A tyrosine marks this site on the bacterial flagellar protein FlgN, sharing a helical surface with leucines, isoleucines, phenylalanines and many charged side chains. The starting binder lays two helices against that surface. Every structure and outcome here is a model's prediction, and none has been checked by experiment.

Target sequence: MFWGLVVVTLQALLSDLFELLRYELDKYYELLKILYAERDLLVKREIKELEELIKDEESTIQKIQKIEITRDALLTRLATEEGLVDQSLNATTITSLADEPLKSDYQRLFQRVERVKREFEFINDTNKSLLESEQEYASFLVDEVMRIDEPGDTYQDDGHVRSPEGKGMFDHRI

Starting binder: MIRRIKNRLVELIIEDIGYLLDDDDEDDEEAREARRARRRRLHALRAELRRAMDEEEARRRRRR

Predicted starting complex, target first:
Amino acid sequence: MFWGLVVVTLQALLSDLFELLRYELDKYYELLKILYAERDLLVKREIKELEELIKDEESTIQKIQKIEITRDALLTRLATEEGLVDQSLNATTITSLADEPLKSDYQRLFQRVERVKREFEFINDTNKSLLESEQEYASFLVDEVMRIDEPGDTYQDDGHVRSPEGKGMFDHRI
Amino acid sequence: MIRRIKNRLVELIIEDIGYLLDDDDEDDEEAREARRARRRRLHALRAELRRAMDEEEARRRRRR
Repeated sequence: MFWGLVVVTLQALLSDLFELLRYELDKYYELLKILYAERDLLVKREIKELEELIKDEESTIQKIQKIEITRDALLTRLATEEGLVDQSLNATTITSLADEPLKSDYQRLFQRVERVKREFEFINDTNKSLLESEQEYASFLVDEVMRIDEPGDTYQDDGHVRSPEGKGMFDHRI
Repeated sequence: MIRRIKNRLVELIIEDIGYLLDDDDEDDEEAREARRARRRRLHALRAELRRAMDEEEARRRRRR
């Protein structure tokens, strides 16, 4: 009966893994929604709402991290039971192990995960750039205020490259 | 800053997804060990960033 037990265990484990990955994908969609909302708040400079949104972002990231740990453990178990030496399973191998209709479900799920990855890349880079621009603007304003407080100074050209590029970026401790 | 740490944490999620989707056919043990080493480093960095986030939040609370 040992061969029968192995067959039942494989497809059952693959079904459990599929449900876990679906749940993880749902959390990815939740995080994407938060990241797009973050973009909007950065553009509008709504700092108070940003602070509240960051709490939701952190909570969702923590949920994803916990799912990743569970997923790794399940993948390690699957690899061991299939005799795949020292290998973490990837999407192609997972899909190949599944019988229909689960195989088709895995194909669709991994296509969605691929799209989510590209969306994360886009929005996270966008938010990173917006944050950097906000910090550069804040540094520029502080330099202008400090210049105004000095008696007798003539106005520098609008290039003022010497101030923001040379030194002033870190005196804010942002 | 908390926002910069969170940007980096999202980058690690992206890297984890890339690891899962990676289509490398690894018959070579050195390549397999390189994949495992990259995975371990990802987990270590994530833990380090979590600690940095907790320290920054604690620092902000003390300033009240």

Each mutant is built from the incumbent, the best design so far. Swapped residues belong to the binder, and the residues they touch belong to the target.

We begin with L9I on the first helix, where L9 rests against target I61. The mutant is predicted to be the stronger binder and becomes the incumbent. I9 keeps that contact, but the pose shifts: binder I2 reaches I54, K6 reaches L35, and D16 moves away from the like-charged D72. The gain probably comes from this reseating, despite a lost hydrogen bond from binder H43 to D72.

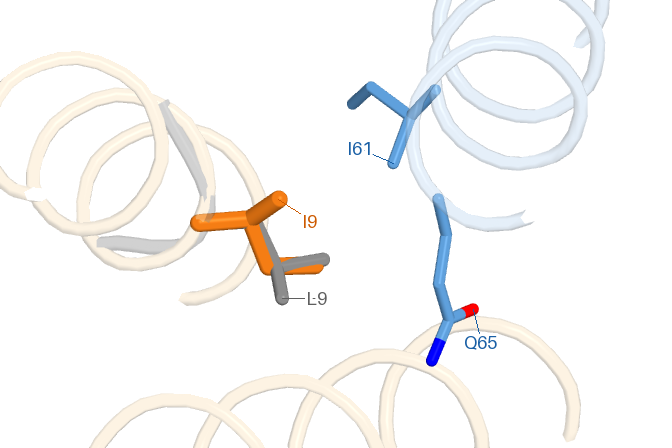
L9I beside target I61 and Q65, with the old side chain gray, the new one orange and target residues blue. The close-ups each come from a single predicted structure, whose polar contacts are dashed; the description keeps to bonds found in a majority of the models.

Next come D16E, G18M, R50Y and R60Y. D16 forms a salt bridge with R71 near the acidic E24 and E68, G18 grazes K117, and R50 and R60 pair with E58 and E51. Predicted affinity is severely compromised. The model cannot place this mutant reliably. Removing the arginines' charge pairs could hurt, but no swap can be singled out.

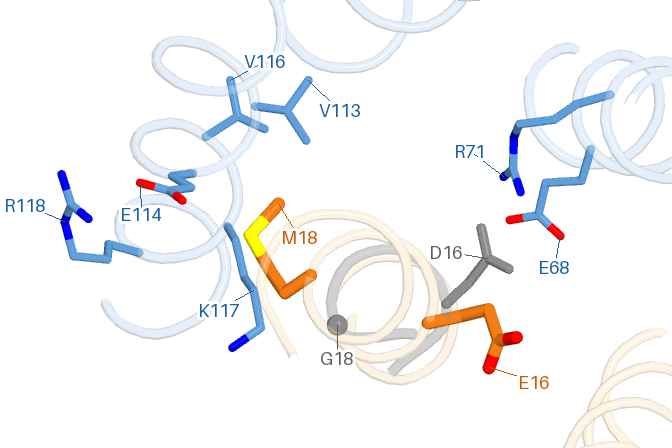
D16E and G18M overlaid on the incumbent's pose, near target E68, R71 and K117.

D22G, D23E and D27G alter the connecting loop, and R35M the second helix. D22 hydrogen-bonds to N90 and T92, D23 pairs with K117, D27 touches Q87, and R35 brushes S88. Together the swaps are expected to make the design bind better, and all are kept. E23 retains the salt bridge and also packs against K117, while the glycines and M35 contribute little contact. Binder L20 now reaches R71. A longer acid and a more flexible loop may ease the fit, though the credit is shared.

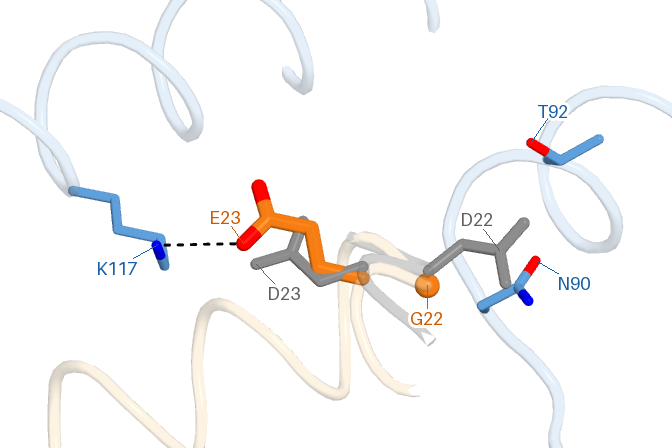
D22G and D23E with target N90, T92 and K117.

Another mutant combines V10S, D16R and D28L. V10 packs against L35 and N124, D16 pairs with R71, and D28 lies against Q87. This yields a binder predicted to grip far less firmly, with no trustworthy pose. An arginine facing R71 and a polar serine facing L35 are both plausible liabilities.

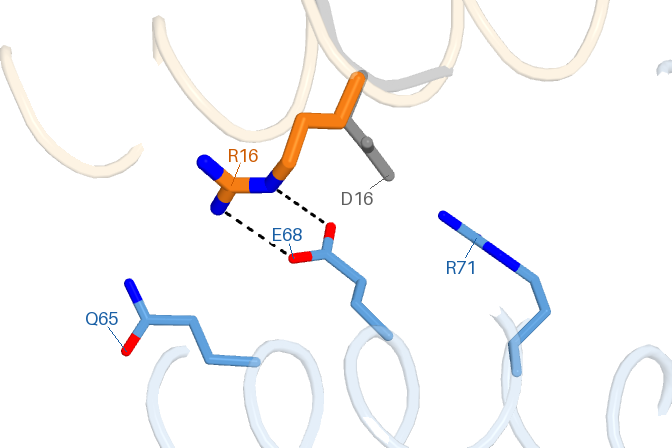
D16R with target Q65, E68 and R71.

N7I replaces a first-helix asparagine that makes a backbone hydrogen bond with N124. The predicted call is reduced binding. I7 keeps that bond and packs against N127, K128 and L131, but binder R3 loses its salt bridge to E38 and its hydrogen bond to the L50 backbone. The branched side chain may unsettle the start of the helix, costing more than it adds.

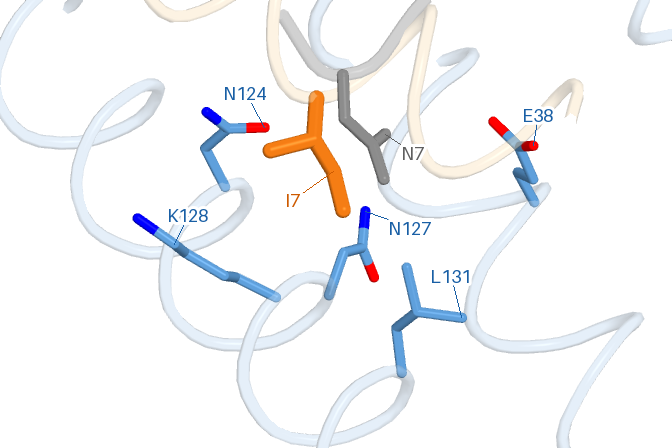
N7I among target E38, N124, N127, K128 and L131.

Now take M1T, I2F, G18L and D28T. M1 has no lasting partner, I2 touches I54, G18 skims K117, and D28 touches Q87. The mutant is modelled as the weaker binder. F2 still meets I54 and L18 packs against K117, but neither threonine holds a contact, and binder I14 loses K117. Leucine may merely displace a neighbor there, although the cause is not isolated.

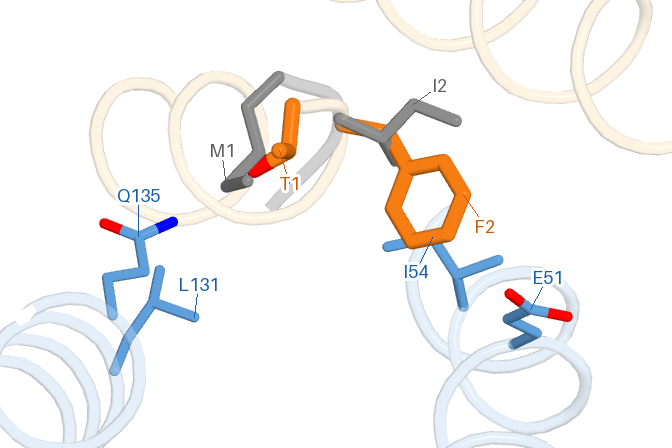
I2F and M1T with target E51, I54, L131 and Q135.

L42V shortens a second-helix residue that only brushes Q65 and E68. Computed affinity is compromised. V42 actually packs against Q65, so the contacts do not explain the loss. Valine's poorer fit to helical backbones is one possibility.

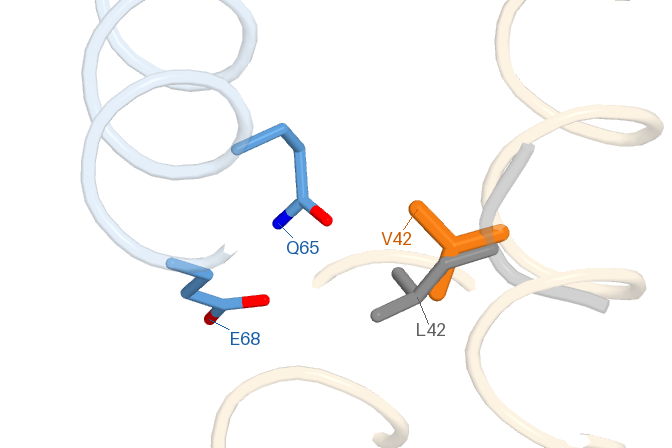
L42V beside target Q65 and E68.

R4G, D16A, Y19V and L49F arrive together. R4 hydrogen-bonds to Q135, D16 pairs with R71, Y19 hydrogen-bonds to S88, and L49 lies against E58. The swaps are predicted to make the design bind much worse. All those interactions disappear, the pose moves, and binder R3 lets go of E38. Stripping polar partners along the interface probably adds up.

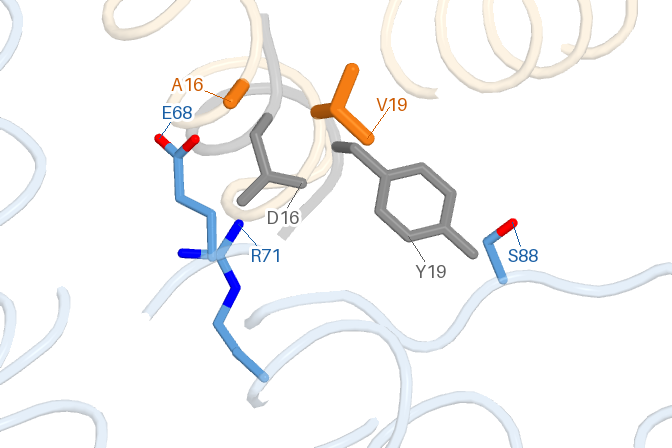
D16A and Y19V with target E68, R71 and S88.

Consider I2L, E23W, R39I and R46Y. I2 touches I54, while E23, R39 and R46 form salt bridges with K117, D72 and E58; R46 also lies along I61, Q62 and Q65. The resulting binder is expected to grip far less firmly. No dependable pose emerges. Losing so much charge pairing at once is a reasonable suspect, without implicating any one position.

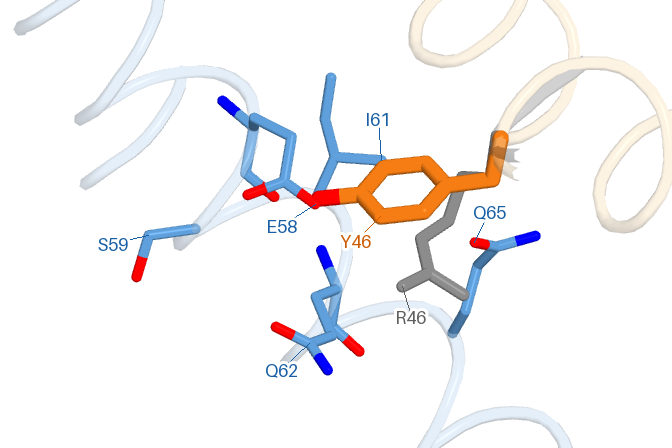
R46Y overlaid on the incumbent's pose, near target E58, I61, Q62 and Q65.

I13W enlarges a first-helix residue that lightly touches Y28, the site's tyrosine, along with L31, I61 and I64. The prediction is sharply reduced binding. W13 packs against all of them and hydrogen-bonds to E68, yet the pose shifts and binder I2 and R3 come off I54. The indole probably acts as a wedge, so more local contact need not mean a better interface.

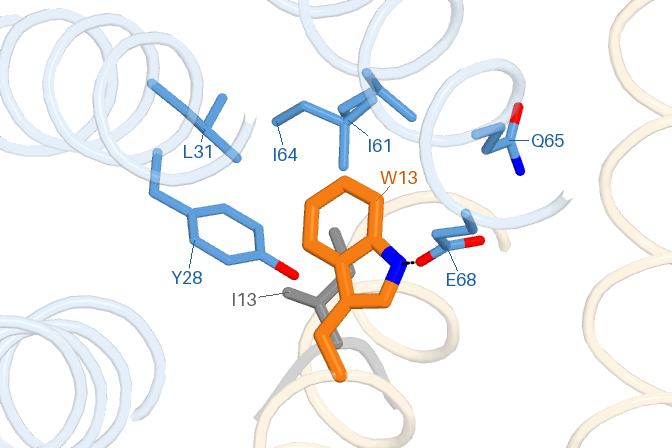
I13W among target Y28, L31, I61, I64, Q65 and E68.

I17V trims the residue a turn further along, which packs against Y28, K117 and F120. The mutant is predicted to be neither stronger nor weaker, so the incumbent stays. V17 loses F120 but holds the others, and binder I13 picks up I61. That small adjustment may offset the missing methyl group.

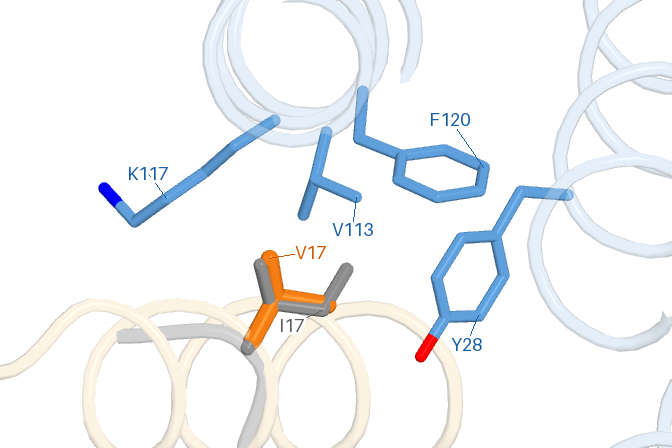
I17V with target Y28, V113, K117 and F120.

The next swaps are L20S, L21V, A31Y and L49I. L20 packs against R71 and F110 and shares a backbone hydrogen bond with A91, while binder L21 covers F110, V113 and E114. A31 grazes S88, and L49 touches E58. Modelled affinity is badly compromised, and the pose is uncertain. Shrinking both leucines plausibly uncovers the hydrophobic patch around F110, though the other swaps may contribute.

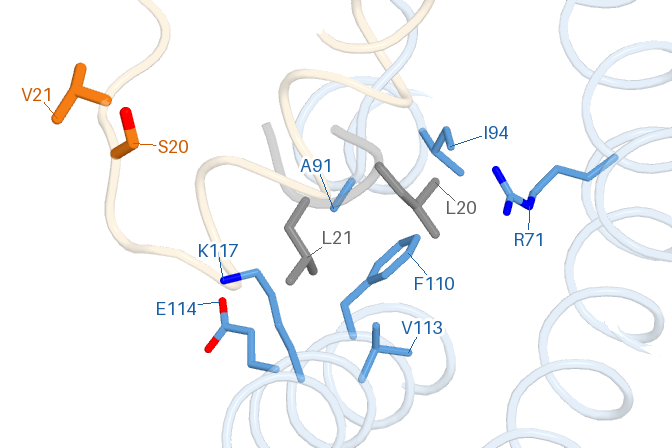
L21V and L20S overlaid on the incumbent's pose, near target R71, A91, F110 and V113.

N7F comes with I14D, A31L and R39Q. N7 bonds with N124, I14 packs against K117, F120 and E121, A31 skims S88, and R39 pairs with D72. The set is computed to make the design bind much worse. D14 gains a salt bridge to K117 but leaves F120 and sits near the like-charged E121, and Q39 trades D72 for a hydrogen bond to E68. F7 makes the same contacts as I7 did, and binder R3 again loses E38. Several costs probably combine.

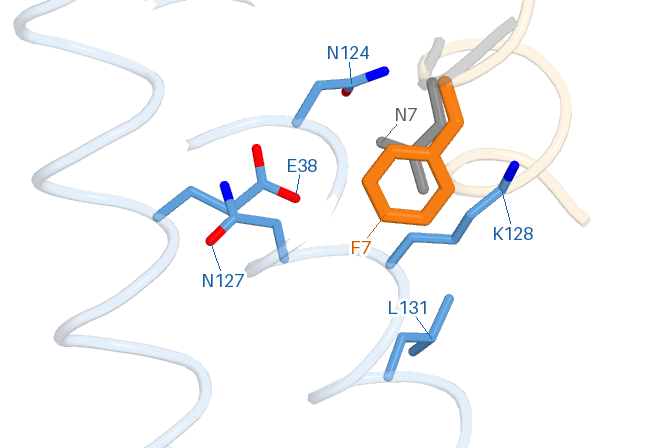
N7F among target E38, N124, N127, K128 and L131.

R4S, E11K and L42H change a hydrogen-bond partner of Q135, a salt-bridge partner of K128, and a light contact with Q65 and E68. They yield a binder predicted to grip much less firmly. S4 finds no stable partner, K11 only brushes N124, H42 only brushes E68, and the pose shifts. Reversing the charge beside K128 is a likely contributor, but it is not tested alone.

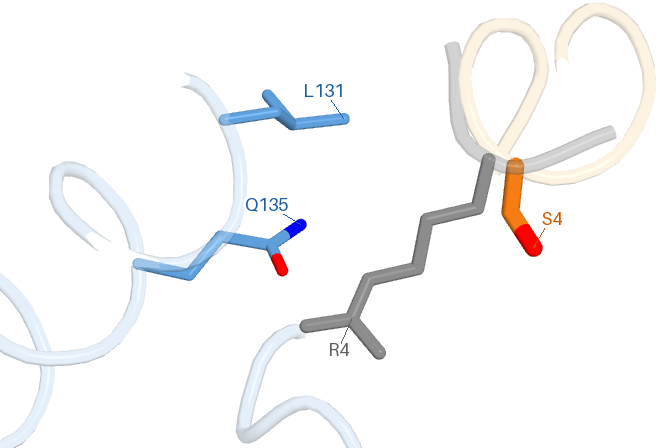
R4S with target L131 and Q135.

V10S now appears by itself, replacing the valine against L35 and N124. The predicted call is greatly reduced binding. S10 keeps N124 but loses L35, and binder R3 moves off E38. This position seems to need a nonpolar contact with L35, and the swap could alone account for the poor result of the earlier mutant containing it.

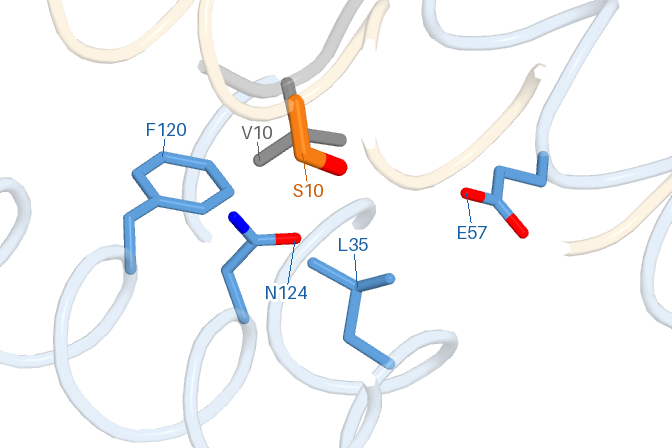
V10S with target L35, E57, F120 and N124.

Then come E11D, D28P and R46L. E11 pairs with K128, D28 touches Q87, and R46 pairs with E58 while lying along I61, Q62 and Q65. The mutant is predicted to be the stronger binder and takes over as incumbent. D11 keeps K128 and adds a hydrogen bond to N124, P28 packs against D86 and Q87, and L46 rests on I61 and Q65. Binder R38 gains a salt bridge to E68, while Y19 leaves S88. Proline often suits the start of a helix, and leucine suits a neighbor like I61, but their separate effects are unknown.

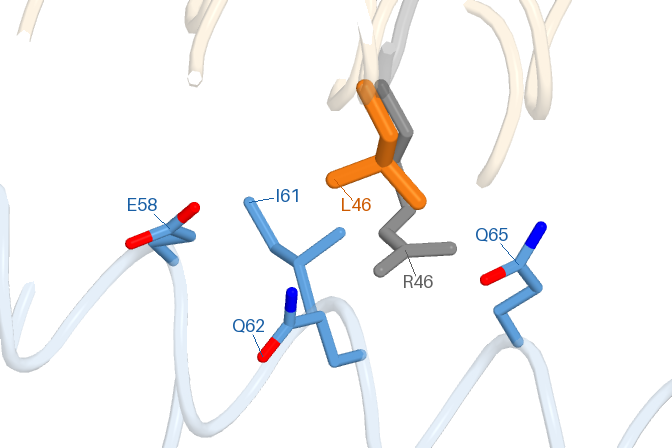
R46L with target E58, I61, Q62 and Q65.

K6L, L20H and R50Q follow. K6 lies along L35, I54 and E57 and pairs with E38, L20 meets F110 and the A91 backbone, and R50 pairs with E58. Expected affinity is severely compromised, with no convincing pose. The mutant removes positive charges facing acids and puts a polar ring by F110, any of which could matter.

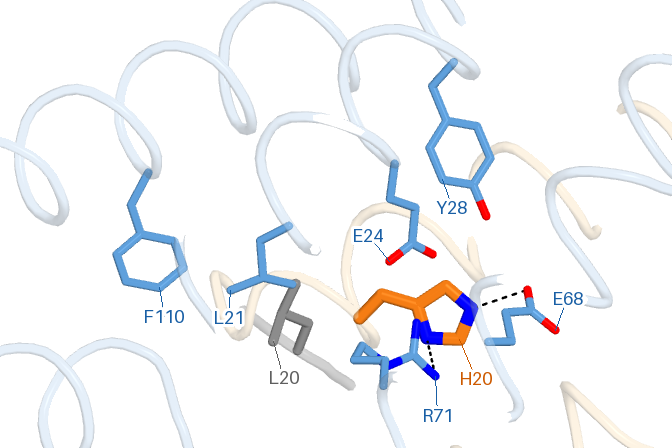
L20H overlaid near target L21, E24, Y28, E68, R71 and F110.

K6N is combined with I14M and E56R. K6 pairs with E38 and packs against L35, I54 and E57, I14 touches K117, F120 and E121, and E56 sits near the like-charged E51. The swaps are predicted to make the design bind worse. N6 reaches only E57, M14 loses K117, and R56 just grazes E51 and I54. Any relief from repulsion is apparently outweighed, perhaps by losing the lysine's long reach.

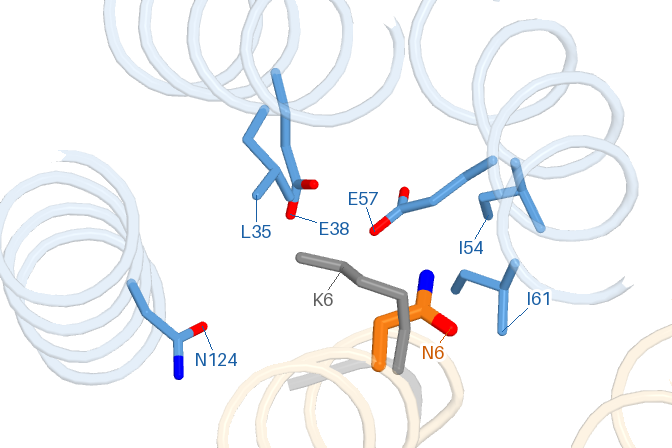
K6N among target L35, E38, I54, E57, I61 and N124.

M53Y replaces a second-helix methionine lying across I54, K55 and E58. It yields a binder modelled to grip less firmly. Y53 hydrogen-bonds to the I54 backbone but loses K55, and binder R3 parts from E38 and L50. The rigid ring may disturb the neighboring helix where flexible methionine fits.

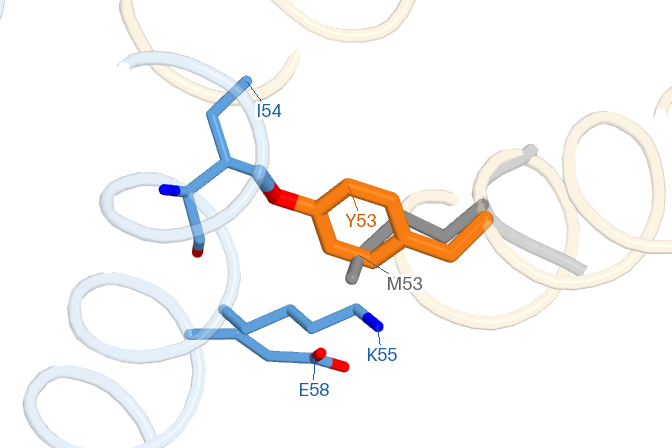
M53Y with target I54, K55 and E58.

The best design overall carries L9I, D22G, D23E, D27G, R35M, E11D, D28P and R46L. It is predicted to bind far better than the starting binder, with a confidently modelled interface.

Final binder: MIRRIKNRIVDLIIEDIGYLLGEDDEGPEEAREAMRARRRRLHALLAELRRAMDEEEARRRRRR

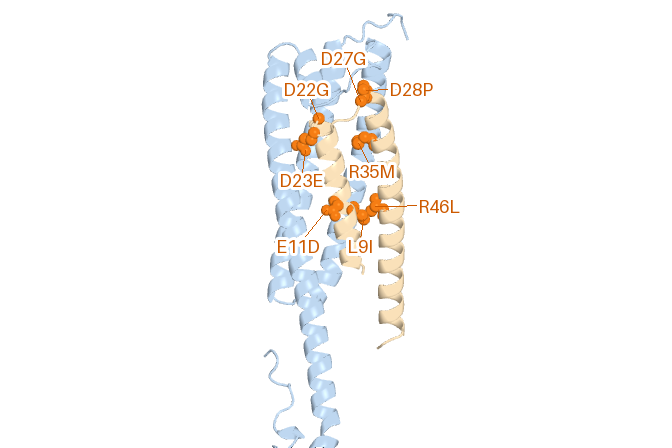
The final complex, with the target pale blue, the binder pale orange and the side chains that differ from the start as orange spheres.

The predictions favor a stripe of modest aliphatic side chains along the binder's first helix: I9 on I61, V10 on L35, I13 near I64, and isoleucine or valine at 17 on Y28. Binder I14, L20 and L21 extend it over F120, F110 and V113, though they are changed only in combinations. On the second helix, leucine at 42 and methionine at 53 fare better than their tested replacements, and leucine at 46 is part of a favored set.

Around this stripe, the favored designs match charges. Binder R3 and K6 face E38, acids at 11, 16 and 23 face K128, R71 and K117, and arginines at 38, 39, 50 and 60 face E68, D72, E58 and E51. Most of that evidence comes from grouped swaps, and R3 is never swapped itself, although its contacts often loosen in mutants predicted to be weaker. The predictions argue against serine at 10, tryptophan at 13, larger hydrophobes at 7, and any added local contact that unseats the start of the first helix.